# Shaping a minibinder against heme oxygenase

An arginine stands out from one helix of the target site, offering both a positive charge and a long flank for hydrophobic contact. It belongs to heme oxygenase from Methylocystis echinoides, and our binder is a 68-residue miniprotein. All structures and binding effects here come from computation, and none has been measured.

Target sequence: MRGASLRERLRAETAAIHARLHRHPALSAAASGKIDADGYRALLMRLYGFHRAFETCIGDFVRFEDGPARSDLLASDLEALGLTSDERRAIPLCSALAPCSSGAEALGALYVVEGSALGGAQIARALRSAASSPASVTGYRFFSNDGASRPGWKELLARLEAIRDPQEECAAIAGAVSTFRAFEEWM

Starting binder: MSKLVVDLGDTKAYDNGDNRYTVVTPYGTFEVEYYSPMFWSYDGEADTDDDEAMQLLLDAMDEIRRLR

That arginine is the target's Arg125, and it faces the binder's helix. The binder's fifth strand runs past the target's His18, Leu118 and Trp153, with Arg7 and Arg11 alongside. Each candidate makes one or more swaps in the running best, initially the starting binder, and is compared with it.

## 1. Glu45→Asp

The binder's Glu45 sits in a loop and has no lasting contact with the target. The model says Glu45→Asp leaves the interface about as strong as before.

Asp45 forms a backbone hydrogen bond with the target's Lys154, while the binder's Pro37 and Met61 lose contacts. Gain and loss may cancel, and Glu45 stays.

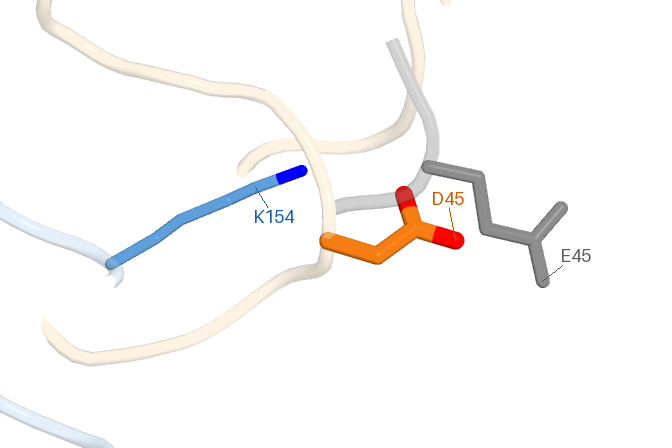
Glu45→Asp beside the target's Lys154, with the old side chain gray, the new one orange and target residues blue. These views use one predicted model apiece and draw its polar contacts as dashes; the text counts only contacts that most of the models share.

## 2. Ser41→Arg

Ser41, on the binder's fifth strand, only grazes the target's Trp153. After Ser41→Arg, the predicted affinity is much lower.

The candidate has no reliable placement on the target and is dropped. A long cation plausibly suits neither the hydrophobic surface here nor the target's nearby Arg7 and Arg11.

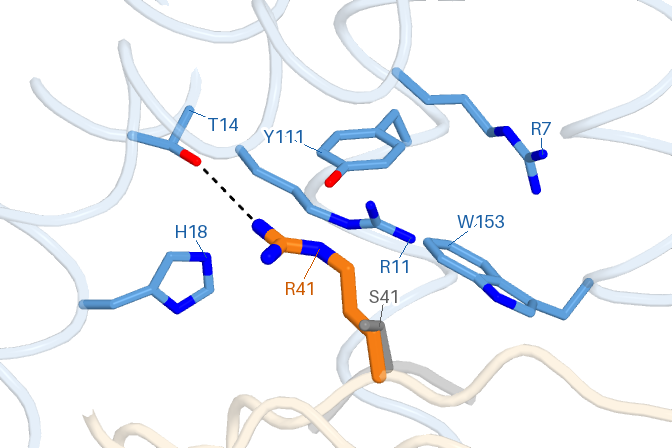
Ser41→Arg with the target's Arg7, Arg11, His18, Tyr111 and Trp153.

## 3. Ser41→Ile

The same serine, with its faint contact to the target's Trp153, now gives way to a branched hydrocarbon. Once Ser41→Ile is made, the binder is expected to grip more tightly than the running best does.

Ile41 rests against the target's Leu118 and the binder shifts. Its Met38 and Phe39 reach the target's Gln122 and its Trp40 meets His22, although Glu33 loses a salt bridge to the target's Arg11. Isoleucine favors strands and buries well against leucine, which probably explains the gain. This becomes the running best.

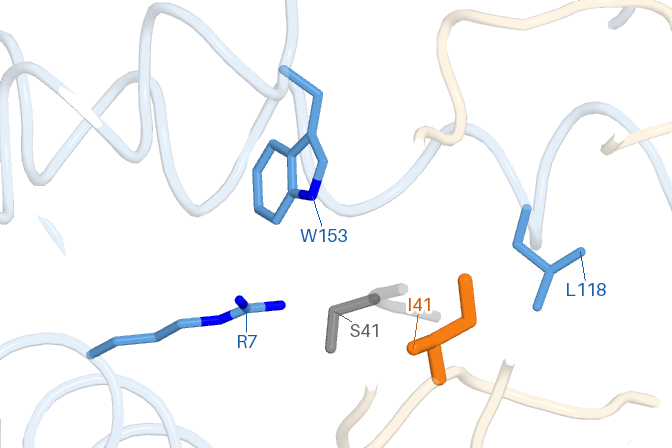
Ser41→Ile with the target's Arg7, Leu118 and Trp153.

## 4. Trp40→Phe, Gly44→Thr and Leu58→Ile

On the fifth strand, Trp40 lies against the target's Arg11, His18 and His22, and Gly44 brushes its Arg7. In the binder's helix, Leu58 contacts the target's Ala121, Gln122 and Arg125. With these swaps, the binder appears in the model to bind less tightly.

No dependable pose emerges, so we cannot trace the loss to any one swap. None is kept.

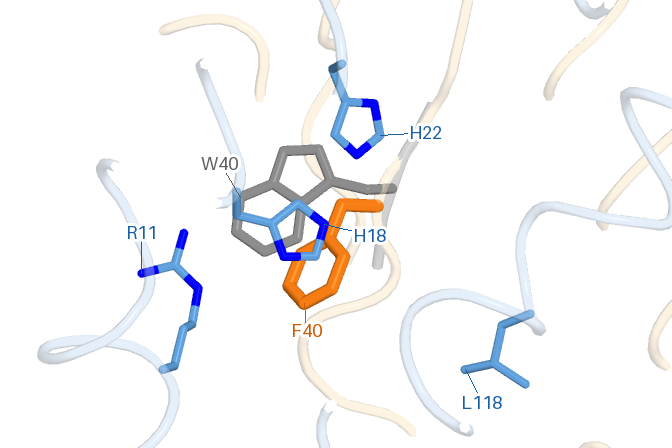
Trp40→Phe, one of this candidate's swaps, with the target's Arg11, His18, His22 and Leu118.

## 5. Trp40→Phe

Now only Trp40 changes, the ring that spans the target's Arg11, His18 and His22. Against the target, the Trp40→Phe variant is predicted to perform on par with the running best.

Phe40 retains just the contact with the target's His22, so a smaller aromatic ring seems sufficient in this pose. The previous loss therefore probably involves Thr44, Ile58 or the combination. Trp40 stays.

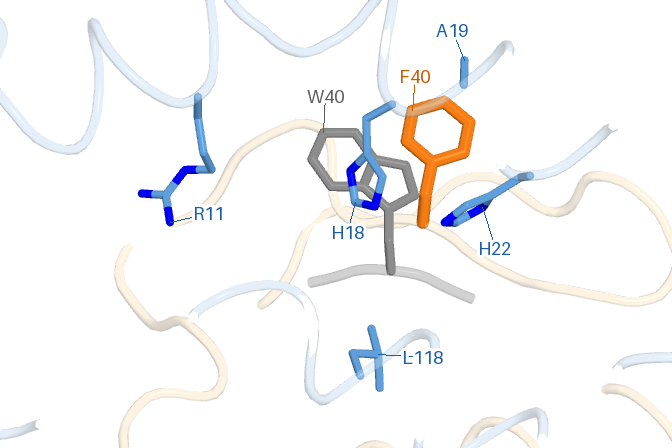
Trp40→Phe with the target's Arg11, His18, Ala19, His22 and Leu118.

## 6. Gln55→Glu

Gln55, in the binder's helix, hydrogen-bonds to the target's Arg125. Under Gln55→Glu, computed binding is better.

The hydrogen bond becomes a salt bridge. Glutamate has nearly the shape of glutamine, so the likely benefit is charge attraction gained without any repacking. Glu55 joins Ile41 in the running best.

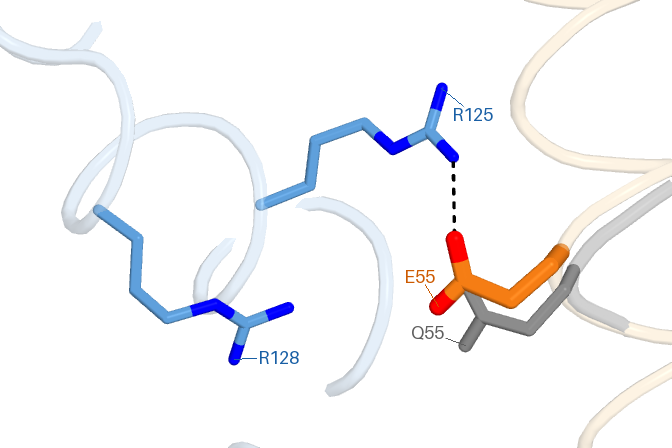
Gln55→Glu with the target's Arg125 and Arg128.

## 7. Glu33→Asp

Glu33, on the binder's fourth strand, has no persistent target partner in the running best. The model says Glu33→Asp greatly weakens the interface.

The binder settles differently, with Asp33 touching and hydrogen-bonding to the target's His22. Meanwhile Met38 loses the target's His22 and Ala31, and Tyr35 loses its Ala19. The new pose apparently gives up more than it gains, though the contacts do not explain why a slightly shorter acid causes the move. The candidate is set aside.

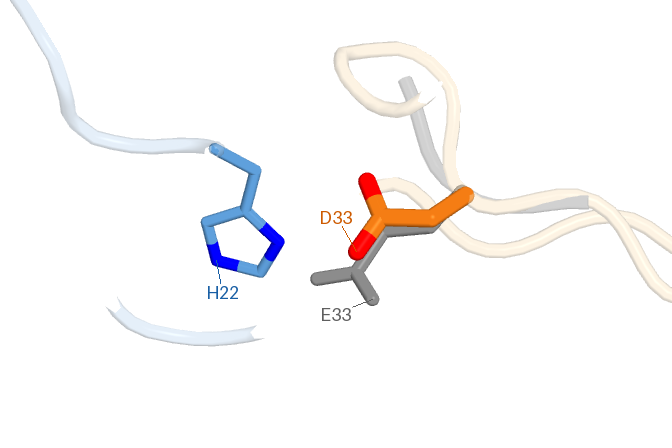
Glu33→Asp beside the target's His22, with the old binder laid onto the new pose.

## 8. Glu33→Asp, Ser36→Pro and Gly44→Ala

Glu33 again starts without a partner, while Ser36, in a loop, skims the target's His22 and Gly44 skims its Arg7. After these swaps, the predicted affinity is much higher.

Asp33 now forms a salt bridge with the target's Arg11. Pro36 lightly meets the target's His22 and Arg23, and Ala44 its Lys154. The binder's Arg20, Tyr35 and Pro37 gain contacts, while Asp49, Met54 and Leu57 lose some.

Proline and alanine both restrict the backbone more than the residues they replace, and may steady a pose in which Asp33 is useful. Since Asp33 alone fared badly, context evidently matters, and no single swap can take the credit. All three enter the running best.

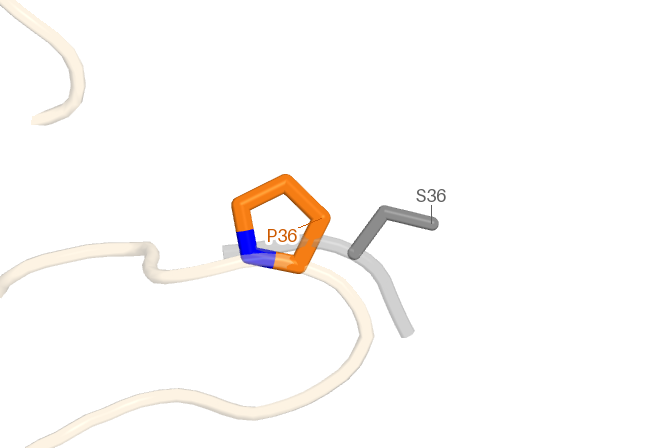
Ser36→Pro, with no target residue close enough to be drawn.

## 9. Phe39→Thr

Phe39, on the fifth strand, makes a backbone hydrogen bond with the target's Gln122. Once Phe39→Thr is made, the binder is expected to grip far more loosely than the running best does.

Thr39 touches the target's Leu118 and hydrogen-bonds to its Gly119 and Gln122. However, Tyr35 and Met38 lose their backbone hydrogen bonds with the target's His22. The phenyl ring may help hold this segment in shape, a role that extra local contacts cannot replace. Phe39 stays.

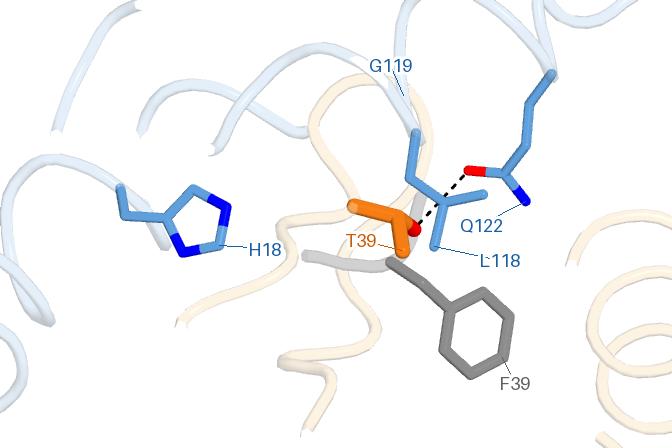
Phe39→Thr with the target's His18, Leu118, Gly119 and Gln122.

## 10. Pro36→Gln, Met38→Thr and Tyr42→His

Pro36 grazes the target's His22 and Arg23, Met38 nestles among its His22, Ala31 and Ile123, and Tyr42 lies along its Arg7 and Arg11. With these swaps, the binder appears in the model to bind far less tightly.

The complex cannot be placed with confidence. Losing loop stiffness and shrinking two contact residues could each contribute, but the effects are inseparable here. The running best is unchanged.

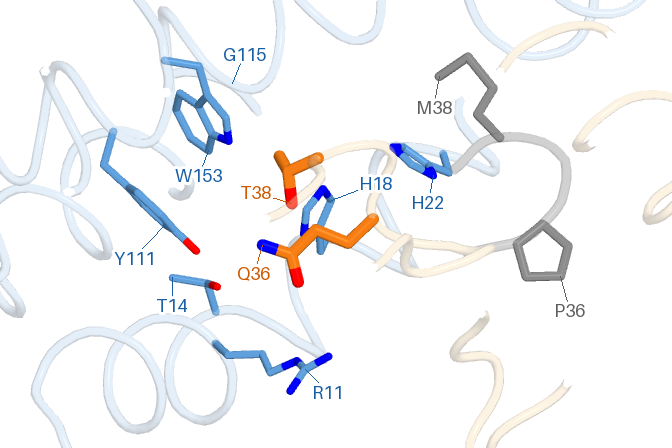
Met38→Thr and Pro36→Gln, with the variant laid onto the earlier pose and target residues including His18, His22 and Trp153.

## 11. Pro37→Ala, Asp43→Pro and Ala46→Gln

Pro37 leans on the target's His22 and Ser28, Asp43 forms a salt bridge with its Arg7, and Ala46 just reaches its Lys154. This variant is predicted to perform far worse than the running best.

The pose shifts. Ala37 keeps the old partners and adds a backbone hydrogen bond with the target's Gln122, Pro43 meets the target's Tyr111, and Gln46 finds no steady partner. The lost salt bridge and a proline within a strand are reasonable suspects, though neither is tested alone. The swaps are discarded.

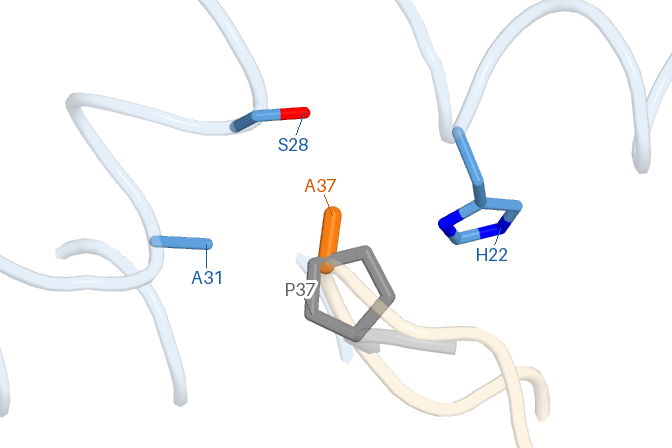
Pro37→Ala with the target's His22, Ser28 and Ala31.

## 12. Met38→His

Met38 contacts the target's His22, Ala31 and Ile123, and has a backbone hydrogen bond with that histidine. Under Met38→His, computed binding is much worse.

His38 touches the target's His22 and Leu27 but loses Ala31, Ile123 and the hydrogen bond. The binder's Tyr35 and Phe39 lose hydrogen bonds too. A rigid polar ring probably fits this largely hydrophobic recess less well than flexible methionine, which is retained.

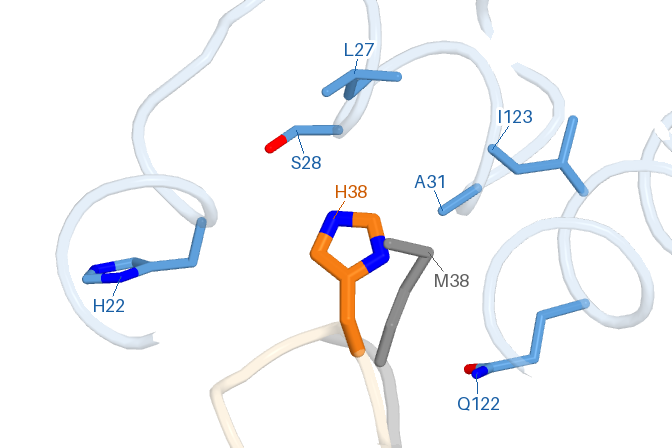
Met38→His with the target's His22, Leu27, Ala31 and Ile123 among the residues drawn.

## 13. Leu58→Met

Leu58 sits against the target's Ala121, Gln122 and Arg125, with a backbone hydrogen bond to the arginine. The model says Leu58→Met weakens the interface.

Met58 touches the same residues without that bond, and the binder's Met61 and Arg65 let go of the target's Gln122. Leucine's particular shape seems to seat the helix better, so it stays.

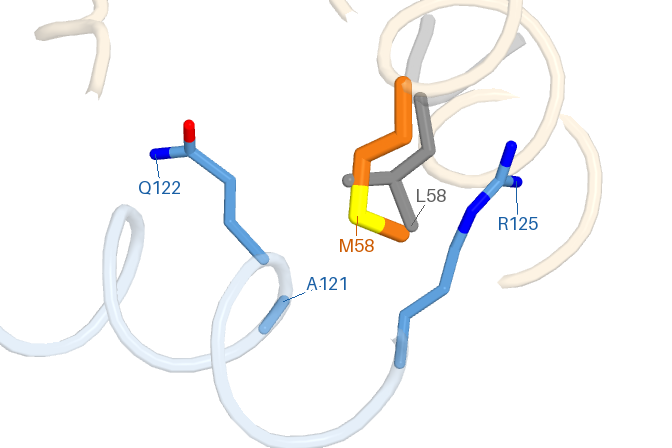
Leu58→Met with the target's Ala121, Gln122 and Arg125.

## 14. Pro36→Tyr

Pro36 makes only glancing contact with the target's His22 and Arg23. After Pro36→Tyr, the predicted affinity is lower.

Despite its size, Tyr36 merely brushes the target's His22. Contacts with the target's Gln122 rearrange, as Pro37 gains a hydrogen bond while Phe39 and Arg65 lose theirs. Proline probably serves here by shaping the loop, and it is kept.

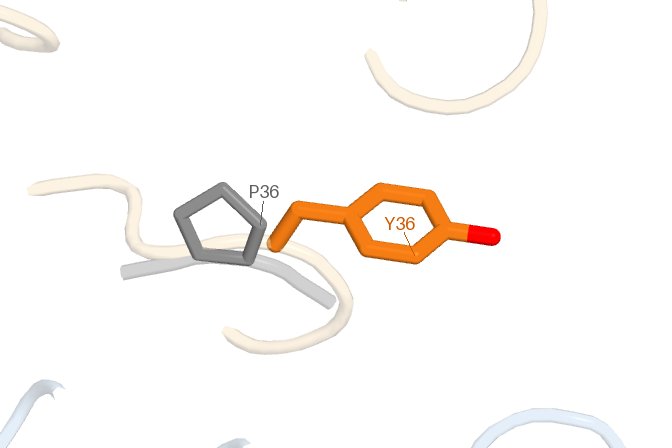
Pro36→Tyr, with no target residue near enough to be drawn.

## 15. Tyr42→Pro

Tyr42 lies against the target's Arg7 and Arg11 and has a backbone hydrogen bond with Arg7. Once Tyr42→Pro is made, the binder is expected to grip far more loosely than the running best does.

Pro42 scarcely reaches the target's Arg11, the pose moves, and Asp33 loses its salt bridge. Proline removes an aromatic face suited to arginines and also tends to distort strands, and either could explain the loss. Tyr42 stays.

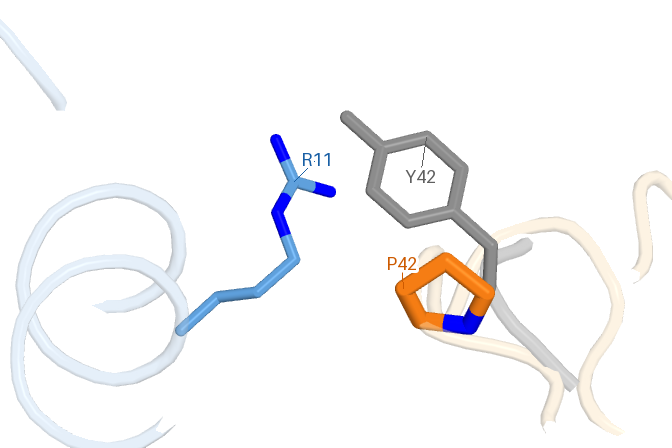
Tyr42→Pro beside the target's Arg11, with the old binder laid onto the new pose.

## 16. Glu55→Asp

Glu55 forms a salt bridge with the target's Arg125. With Glu55→Asp, the binder appears in the model to bind about as tightly.

Asp55 preserves the bridge and gains a backbone hydrogen bond with that arginine, while Leu58 loses one. Together with Gln55→Glu, this suggests that charge matters more than length here. Glu55 remains.

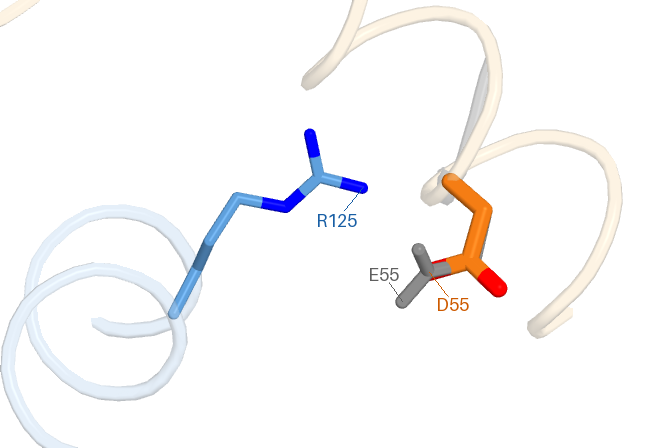
Glu55→Asp beside the target's Arg125.

## 17. Ala46→Ile, Leu58→Ser and Arg65→Met

Ala46 grazes the target's Lys154, Leu58 covers its Ala121, Gln122 and Arg125, and Arg65 hydrogen-bonds to its Gln122. This variant is predicted to perform far worse than the running best.

Ile46 has no stable partner, and Ser58 and Met65 only skim the target's Arg125 and Gln122, respectively. The helix gives up both packing and hydrogen bonding, a plausible cause, although we cannot divide the loss among the swaps. None is carried forward.

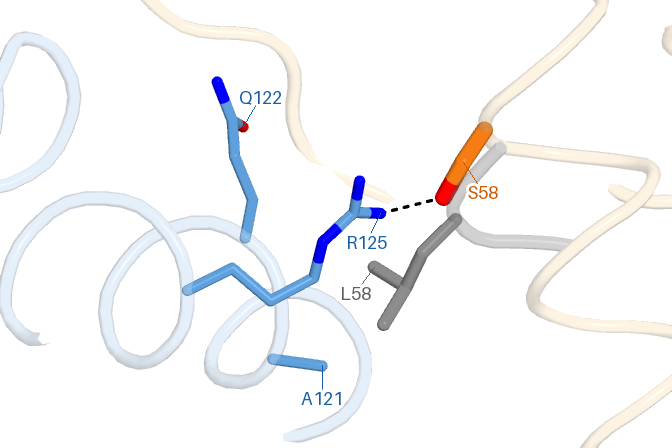
Leu58→Ser with the target's Ala121, Gln122 and Arg125.

## 18. Thr48→Tyr

Thr48, in a binder loop, tucks against the target's Leu118 and Trp153. Under Thr48→Tyr, computed binding is much worse.

Tyr48 contacts the target's Ala117 and Trp153 and hydrogen-bonds to the backbone of its Glu114. But the binder's Trp40 and Ile41 both lose their hold on that tryptophan. The large ring probably crowds the neighboring strand out of place, so Thr48 stays.

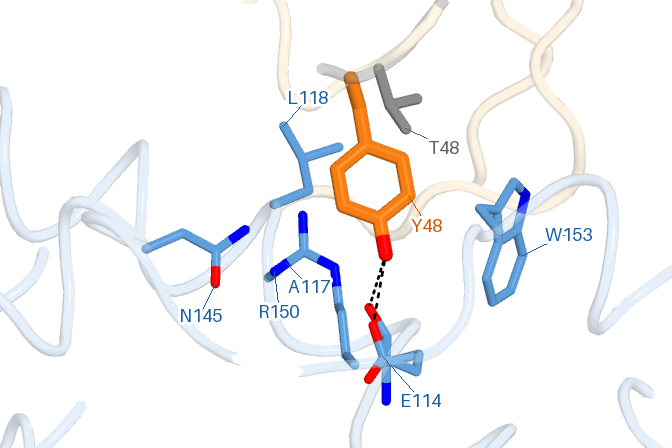
Thr48→Tyr with the target's Glu114, Ala117, Leu118 and Trp153 among the residues drawn.

## What this target wants from a binder

The best design overall is candidate 8, carrying Glu33→Asp, Ser36→Pro, Ser41→Ile, Gly44→Ala and Gln55→Glu. It is predicted to bind far better than the starting binder, with a confidently modelled interface.

Final binder: MSKLVVDLGDTKAYDNGDNRYTVVTPYGTFEVDYYPPMFWIYDAEADTDDDEAMELLLDAMDEIRRLR

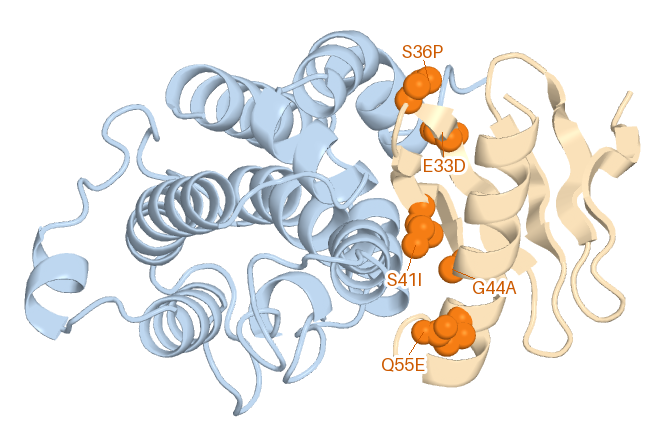
The whole final complex, with the target pale blue, the binder pale orange and the side chains that differ from the start as orange spheres.

The predictions favor acidic side chains facing the target's arginines. The binder's Asp43 pairs with Arg7, Asp33 with Arg11, and Glu55, Asp59 and Asp62 with Arg125. Either acid serves at position 55, whereas Asp33 is favored only in the company of Pro36 and Ala44.

Between these charges, the predictions favor closely fitted side chains. They prefer isoleucine at binder position 41 and compact threonine at 48, both against the target's Leu118, with methionine at 38 beside the target's Ile123 and leucine at 58 beside its Ala121. Aromatic rings suit binder positions 39, 40 and 42, and phenylalanine was tolerated at 40 in an earlier pose. Proline suits the loop at 36.

They disfavor arginine at binder position 41, histidine at 38, threonine at 39, methionine at 58, tyrosine at 36 or 48, and proline at 42. Above all, they disfavor swaps that win a local contact while pulling the binder's fifth strand away from the target's His22 or Trp153.